Biochemist: The target is a winged helix-turn-helix transcriptional regulator from Hoeflea.

Target sequence: MAGPPIAETLTALIGDRAYLALVEHYGGTRLYVPRSAGLSDLPGQIGEAAAGKLASAYGGEYIKVPLDRERRASHYRNNRLSNAEIARRLGITESGVERLFKRVRKAADDDQLSLL

Starting nanobody, numbered sequentially: QVQLVESGGGLVQPRGSLRLSCAASGFTFGILTMSWYRQAPGKEREMVSTITVLTGIINYSDSVKGRFTISRDNAKNTVYLHMNSLKPEDTAVYYCNAKDRQRSPWGQGTQVTVSS

The predicted pose of the binder on its target:
Amino acid sequence: MAGPPIAETLTALIGDRAYLALVEHYGGTRLYVPRSAGLSDLPGQIGEAAAGKLASAYGGEYIKVPLDRERRASHYRNNRLSNAEIARRLGITESGVERLFKRVRKAADDDQLSLL
Amino acid sequence: QVQLVESGGGLVQPRGSLRLSCAASGFTFGILTMSWYRQAPGKEREMVSTITVLTGIINYSDSVKGRFTISRDNAKNTVYLHMNSLKPEDTAVYYCNAKDRQRSPWGQGTQVTVSS
């Protein structure tokens, strides 16, 4: 039986901002986590504290970093990136970005309606 | 494809200040991290500071913490290094680096000389 999704586990461990940076750099790949954070690029990519927490929890192991396109797309839109810019960063088409945001908006609307 | 142009170097007295700029142009989509490195005569190039473009995560080498500040202007695709309390040991050519998942282009460098 699997534990909590890795995305939730990583977010709880390193925080939202560092998690988003991690998936920007490594999303969709397996990442080797060095036992010492100082021996890697991670402190500059996700912050010293977050890199230390990864090393403590996963040092000497590989982790499968989520692709997490929805959270990345939302973050990019909050930074006012265009659909073209978002598409390039996610490795999908502009139409794919449009469909992604329609799904995200639909899910958010369904959640709001369920609260009523 | 991405071009980086550094500016703002010069000759300064100890305890003086300088502001370096690095303007990115060309195909800047996908840049995740912008960084300052430096290389003193007879030494290897070393990291000075990094900033993540969309998450704003900042890292400094120990030798510059508390004296240097990195910042970024999203509208201009420009990163700055505000150098305060300069010491003769800060004398070096300062290089700008931009990194995406695949590429890591460098600027030509700007000389900073702190007279003793």

Structural biologist: Every structure and change in binding here is predicted, not measured.

Biochemist: How would you classify the effect of the binder mutation I57->V on binding: increased, decreased or unchanged?

Structural biologist: Greatly decreased, by prediction. In CDR2, I57 rests against the target's R17 and I46, while the mutant yields no reliable model of the complex. Valine is only one carbon shorter, so the fit may be exacting. I57 stays.

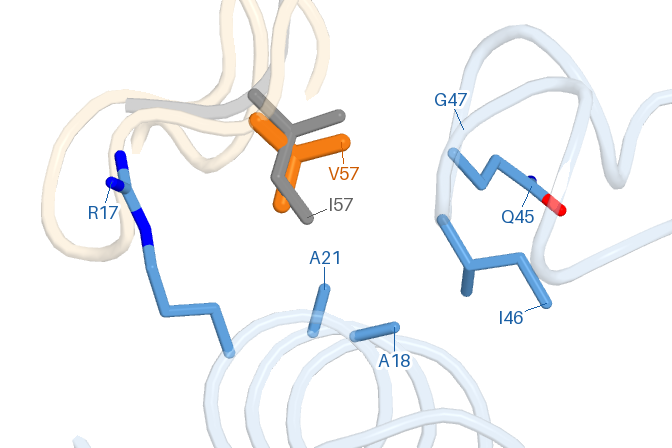
I57->V near the target's R17 and I46, with the old side chain gray, the new one orange and target residues blue. Each close-up shows one of several predicted models, with close polar atoms joined by dashes; the text counts only contacts that most of the models share.

Biochemist: Do T33->Q and L54->F together reduce affinity?

Structural biologist: No, predicted affinity rises. In CDR1, T33 hydrogen-bonds to the target's H25, whereas the longer glutamine reaches the backbone of its G44. In CDR2, F54 keeps leucine's packing against the target's Y76, L81 and R89, but loses N79 and a backbone hydrogen bond to H75. Neither mutation can be credited alone, and both enter the running best.

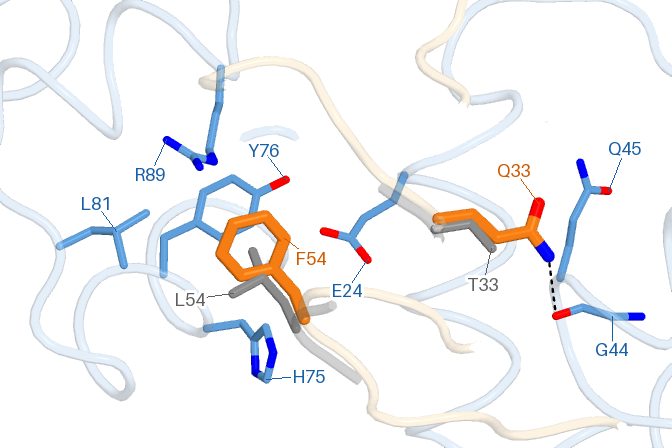
T33->Q and L54->F, with the target's G44, Y76, L81 and R89.

Biochemist: Does I57->L weaken binding?

Structural biologist: Yes, severely, in the prediction. The contact between I57 and the target's I46 gives way to no dependable binding pose. Leucine is the same size but branches differently, suggesting that shape matters beyond hydrophobicity. We keep isoleucine.

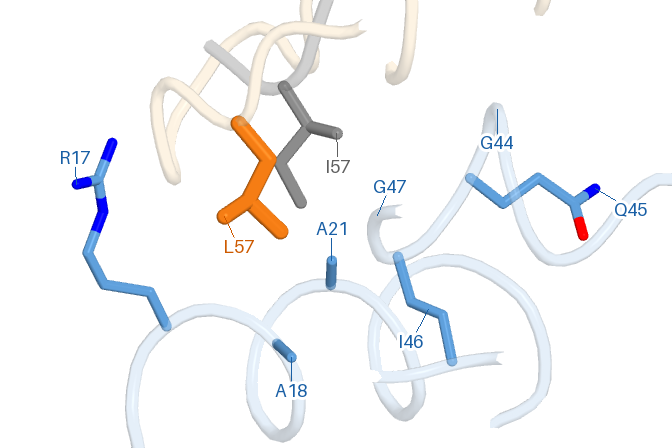
I57->L beside the target's R17 and I46.

Biochemist: Which way does binding go with F54->M and T55->I?

Structural biologist: Up, the models say. Flexible M54 retains the target's Y76, L81 and R89, adds E24 and restores the backbone bond to H75. Next door, I55 keeps threonine's backbone bond to the target's R17 and its packing on R17, L20 and A21, adding E24 and H75. Fuller nonpolar packing against these helices may explain the joint gain. Both carry forward.

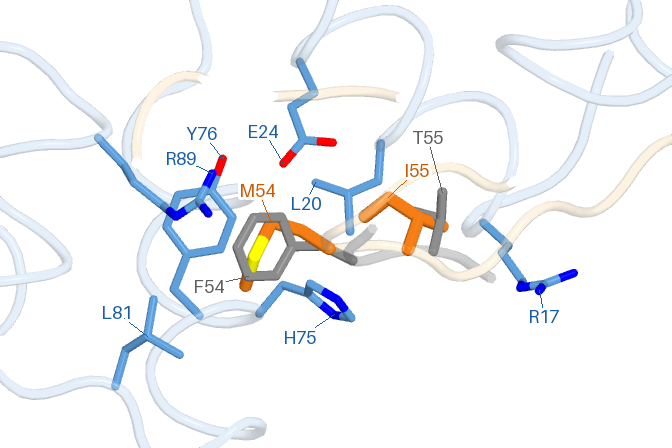
F54->M and T55->I among the target's R17, E24, H75 and Y76.

Biochemist: Is affinity reduced by F29->D with R101->I?

Structural biologist: Yes, computed affinity falls sharply. In CDR1, F29 lies against the target's R88 and makes a backbone hydrogen bond to R89; aspartate only grazes them, despite its opposite charge. In CDR3, R101 hydrogen-bonds to the backbone of the target's V23, E24, H25 and G27. Isoleucine's side chain cannot do that and finds no lasting partner. Either loss could matter, and neither mutation stays.

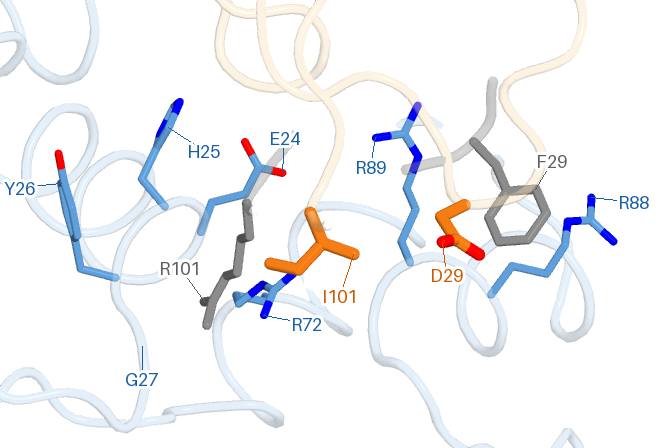
F29->D and R101->I, with the target's E24, G27, R88 and R89.

Biochemist: Does N59->H weaken binding?

Structural biologist: No, it is predicted to strengthen it. This CDR2 asparagine touches only the target's G44, while histidine covers P43 too. Its flat ring probably offers the proline more surface to rest on. H59 joins the running best.

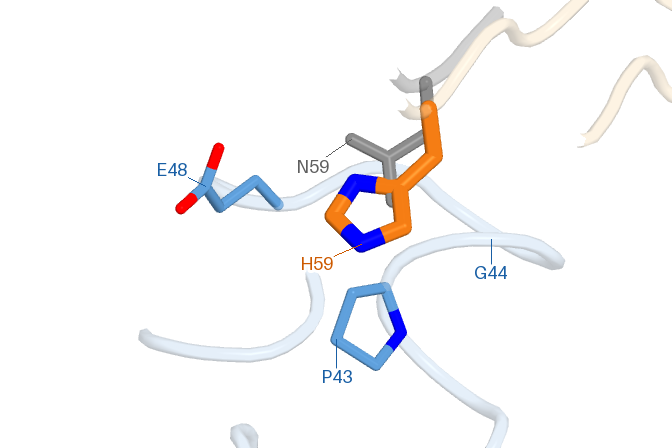
N59->H beside the target's P43 and G44.

Biochemist: How do you classify T50->N with I57->V?

Structural biologist: As a large predicted decrease. In CDR2, T50 scarcely meets the target's G44, but asparagine hydrogen-bonds to its backbone. The binder's Q33 switches from that backbone to the target's H25, so one bond may merely replace another. V57 still touches the target's I46, though valine has already fared poorly alone. Both are dropped.

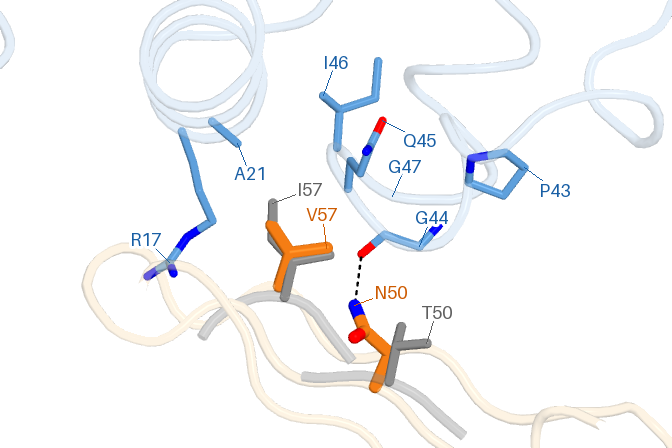
T50->N and I57->V near the target's G44 and I46.

Biochemist: Would M54->L and I55->A lower affinity?

Structural biologist: Yes, modelled affinity drops steeply. L54 exchanges the target's E24 for N79. A55 keeps the backbone bond to the target's R17 but loses all packing on R17, A21, E24 and H75, probably being too short. The salt bridge from the binder's K99 to the target's D41 also goes. The running best stands.

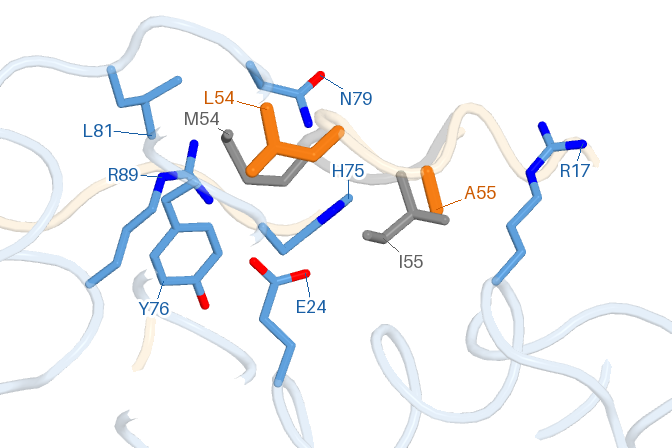
M54->L and I55->A, with the target's R17, E24, H75 and N79.

Biochemist: Do L32->N and M54->E weaken binding?

Structural biologist: Yes, the predicted loss is large. In CDR1, L32 leans on the target's E24 and H25, while asparagine keeps only H25. E54 forms a salt bridge with the target's R89, but loses L81 and approaches the negative E24. Repulsion and poorer packing may outweigh the new bridge. Neither is kept.

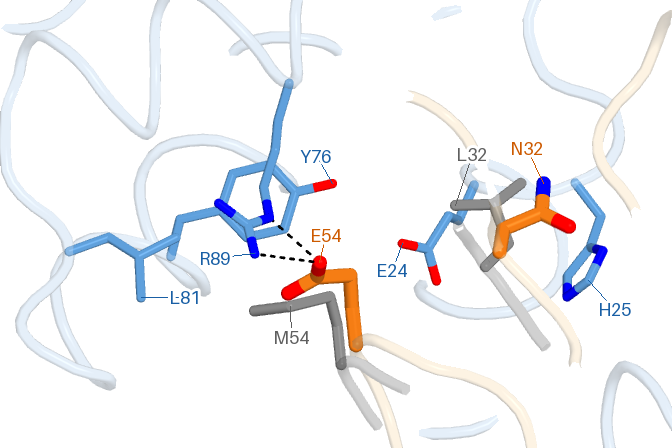
L32->N and M54->E, with the target's E24, H25, L81 and R89.

Biochemist: With H59->I and R101->S, is binding increased, decreased or unchanged?

Structural biologist: Much decreased in the prediction, with no trustworthy pose. The mutations remove the ring covering the target's P43 and G44, and the arginine bonding to its V23, E24 and G27 backbone. Serine seems too short to substitute, but I cannot separate the effects. Both are set aside.

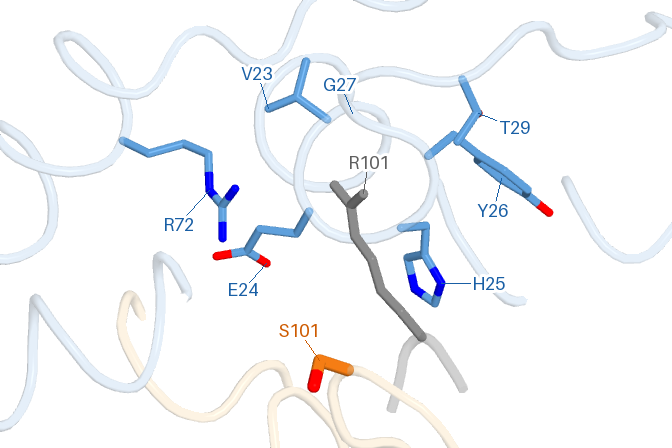
R101->S near the target's V23, E24 and G27.

Biochemist: Does F29->M reduce affinity?

Structural biologist: No, predicted affinity holds about steady. Methionine preserves the packing on the target's R88, adding E85 and a backbone bond to R89. An aromatic ring appears unnecessary, yet the extra contacts bring no clear benefit. F29 remains.

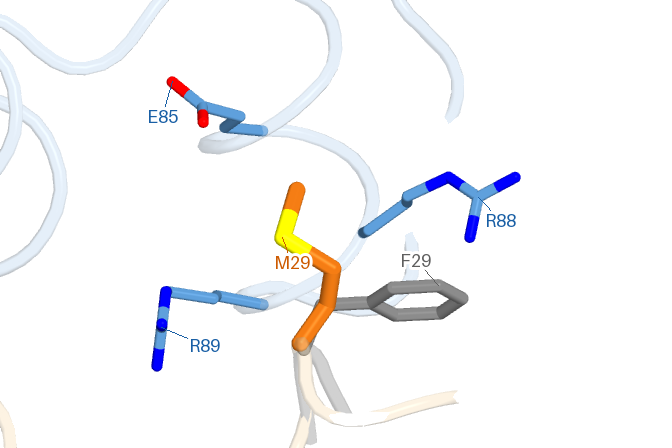
F29->M beside the target's E85, R88 and R89.

Biochemist: Is binding weakened by L32->F with I55->Q?

Structural biologist: Yes, greatly, according to the models, which cannot place this mutant with confidence. L32 and I55 both touch the target's E24 in the running best. A bulkier ring and a polar amide might disturb that packing, though no dependable contacts confirm it. Neither carries forward.

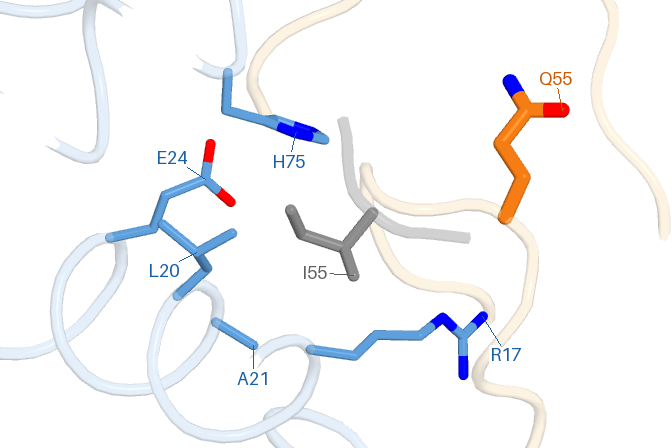
I55->Q laid onto the earlier design's pose, near the target's R17, A21, E24 and H75.

Biochemist: Where do you class L32->F with R101->L?

Structural biologist: Predicted binding is far lower. F32 keeps the target's E24 but loses H25. L101 gives up arginine's backbone bonds and lies against the target's R89 instead. The binder's T52 also leaves the target's Q45, so the whole nanobody seems to shift. The running best is unchanged.

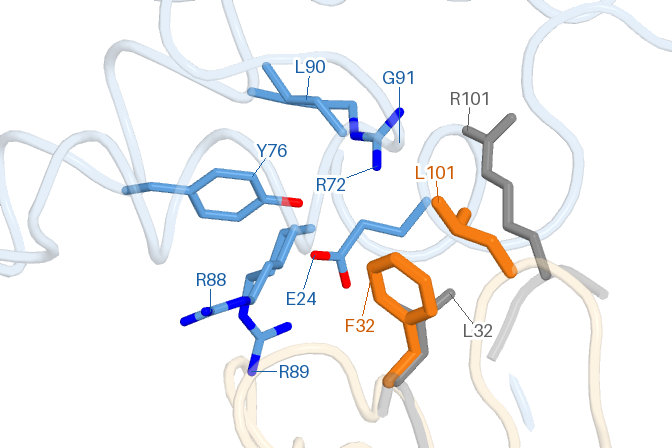
L32->F and R101->L, with the old binder laid onto the new pose, near the target's E24 and R89.

Biochemist: Does M54->Y cost affinity?

Structural biologist: Yes, computed affinity is much lower. Tyrosine retains the target's L81 and R89 but loses E24 and Y76. Since phenylalanine is tolerated here in an earlier design, the ring alone may not be responsible; the hydroxyl or the changed neighbors could matter. M54 stays.

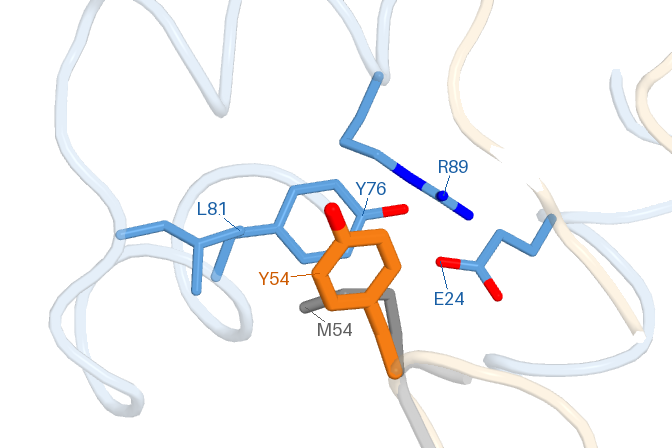
M54->Y among the target's E24, Y76, L81 and R89.

Biochemist: Do G56->W and R101->I weaken binding?

Structural biologist: Yes, by a wide predicted margin. In CDR2, W56 keeps glycine's backbone bond to the target's R17, with no added packing. I101 loses arginine's bonds and only brushes the target's R89, L90 and G91. Losing that anchor is a plausible cause, though tryptophan may contribute. Both are discarded.

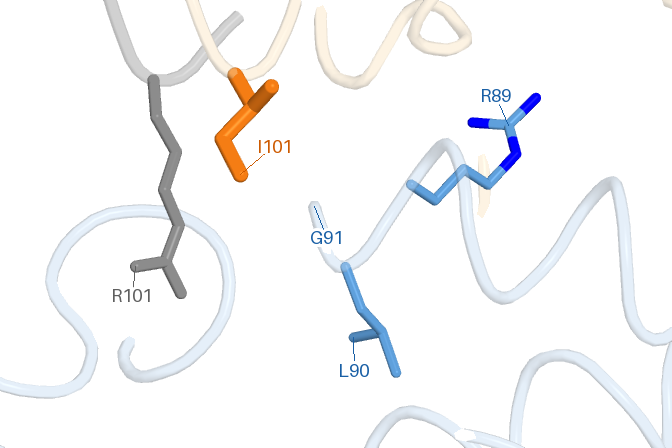
R101->I, with the old binder laid onto the new pose, near the target's R89, L90 and G91.

Biochemist: How would you classify F29->L?

Structural biologist: Essentially unchanged, by prediction. Like methionine, leucine keeps the target's R88 and adds E85 and the backbone bond to R89, while the binder's I55 loses the target's H75. Various nonpolar side chains seem to serve here. We retain F29.

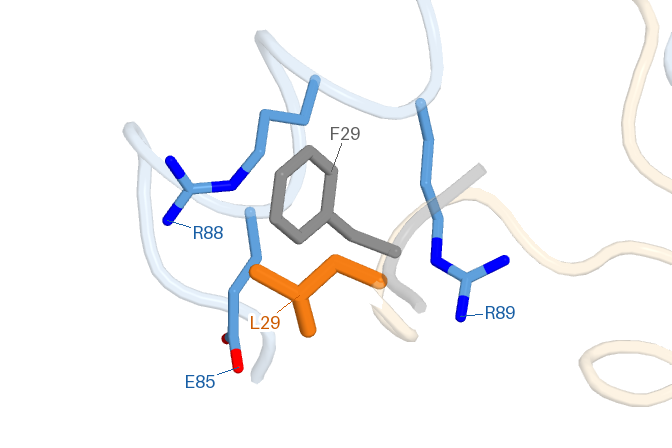
F29->L beside the target's E85, R88 and R89.

Biochemist: Which design is best overall?

Structural biologist: The one carrying T33->Q, L54->M, T55->I and N59->H. It has a confidently modelled interface and is predicted to bind far better than the start.

Final sequence: QVQLVESGGGLVQPRGSLRLSCAASGFTFGILQMSWYRQAPGKEREMVSTITVMIGIIHYSDSVKGRFTISRDNAKNTVYLHMNSLKPEDTAVYYCNAKDRQRSPWGQGTQVTVSS

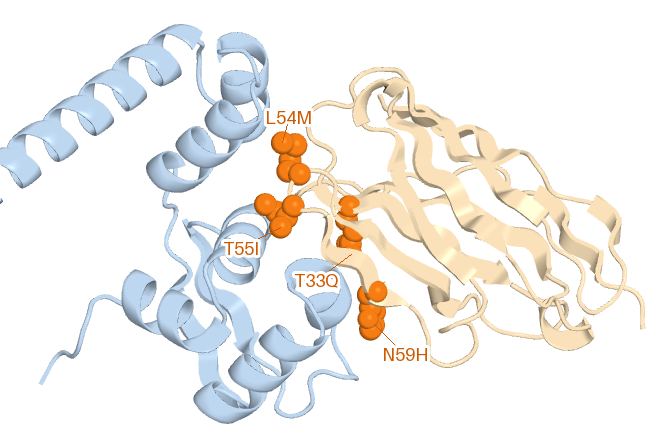
The whole final complex, with the target pale blue, the binder pale orange and side chains that differ from the start as orange spheres.

Biochemist: What does this target want from a binder?

Structural biologist: The predictions favor closely fitted, mostly nonpolar packing from CDR2: flexible M54 among the target's E24, Y76, L81 and R89, I55 against its R17, A21 and H75, and specifically isoleucine at 57 against its I46. They also favor the ring of H59 over the target's P43 and G44. In CDR1, L32 covers the target's E24 and H25, while position 29 accepts phenylalanine, methionine or leucine.

Hydrogen bonds hold the target's backbone: Q33 to its G44, I55 and G56 to its R17, and R101 to its V23, E24 and G27. Every mutant lacking R101 fares much worse, although each carries a second mutation. The binder's K65 and K99 add salt bridges to the target's E48 and D41.

The clearest things to avoid are valine or leucine at 57 and tyrosine at 54. Less certainly, because the evidence comes from pairs, the predictions argue against replacing L32 or R101, putting alanine or glutamine at 55, or placing acids at 29 or 54, even with target arginines close by.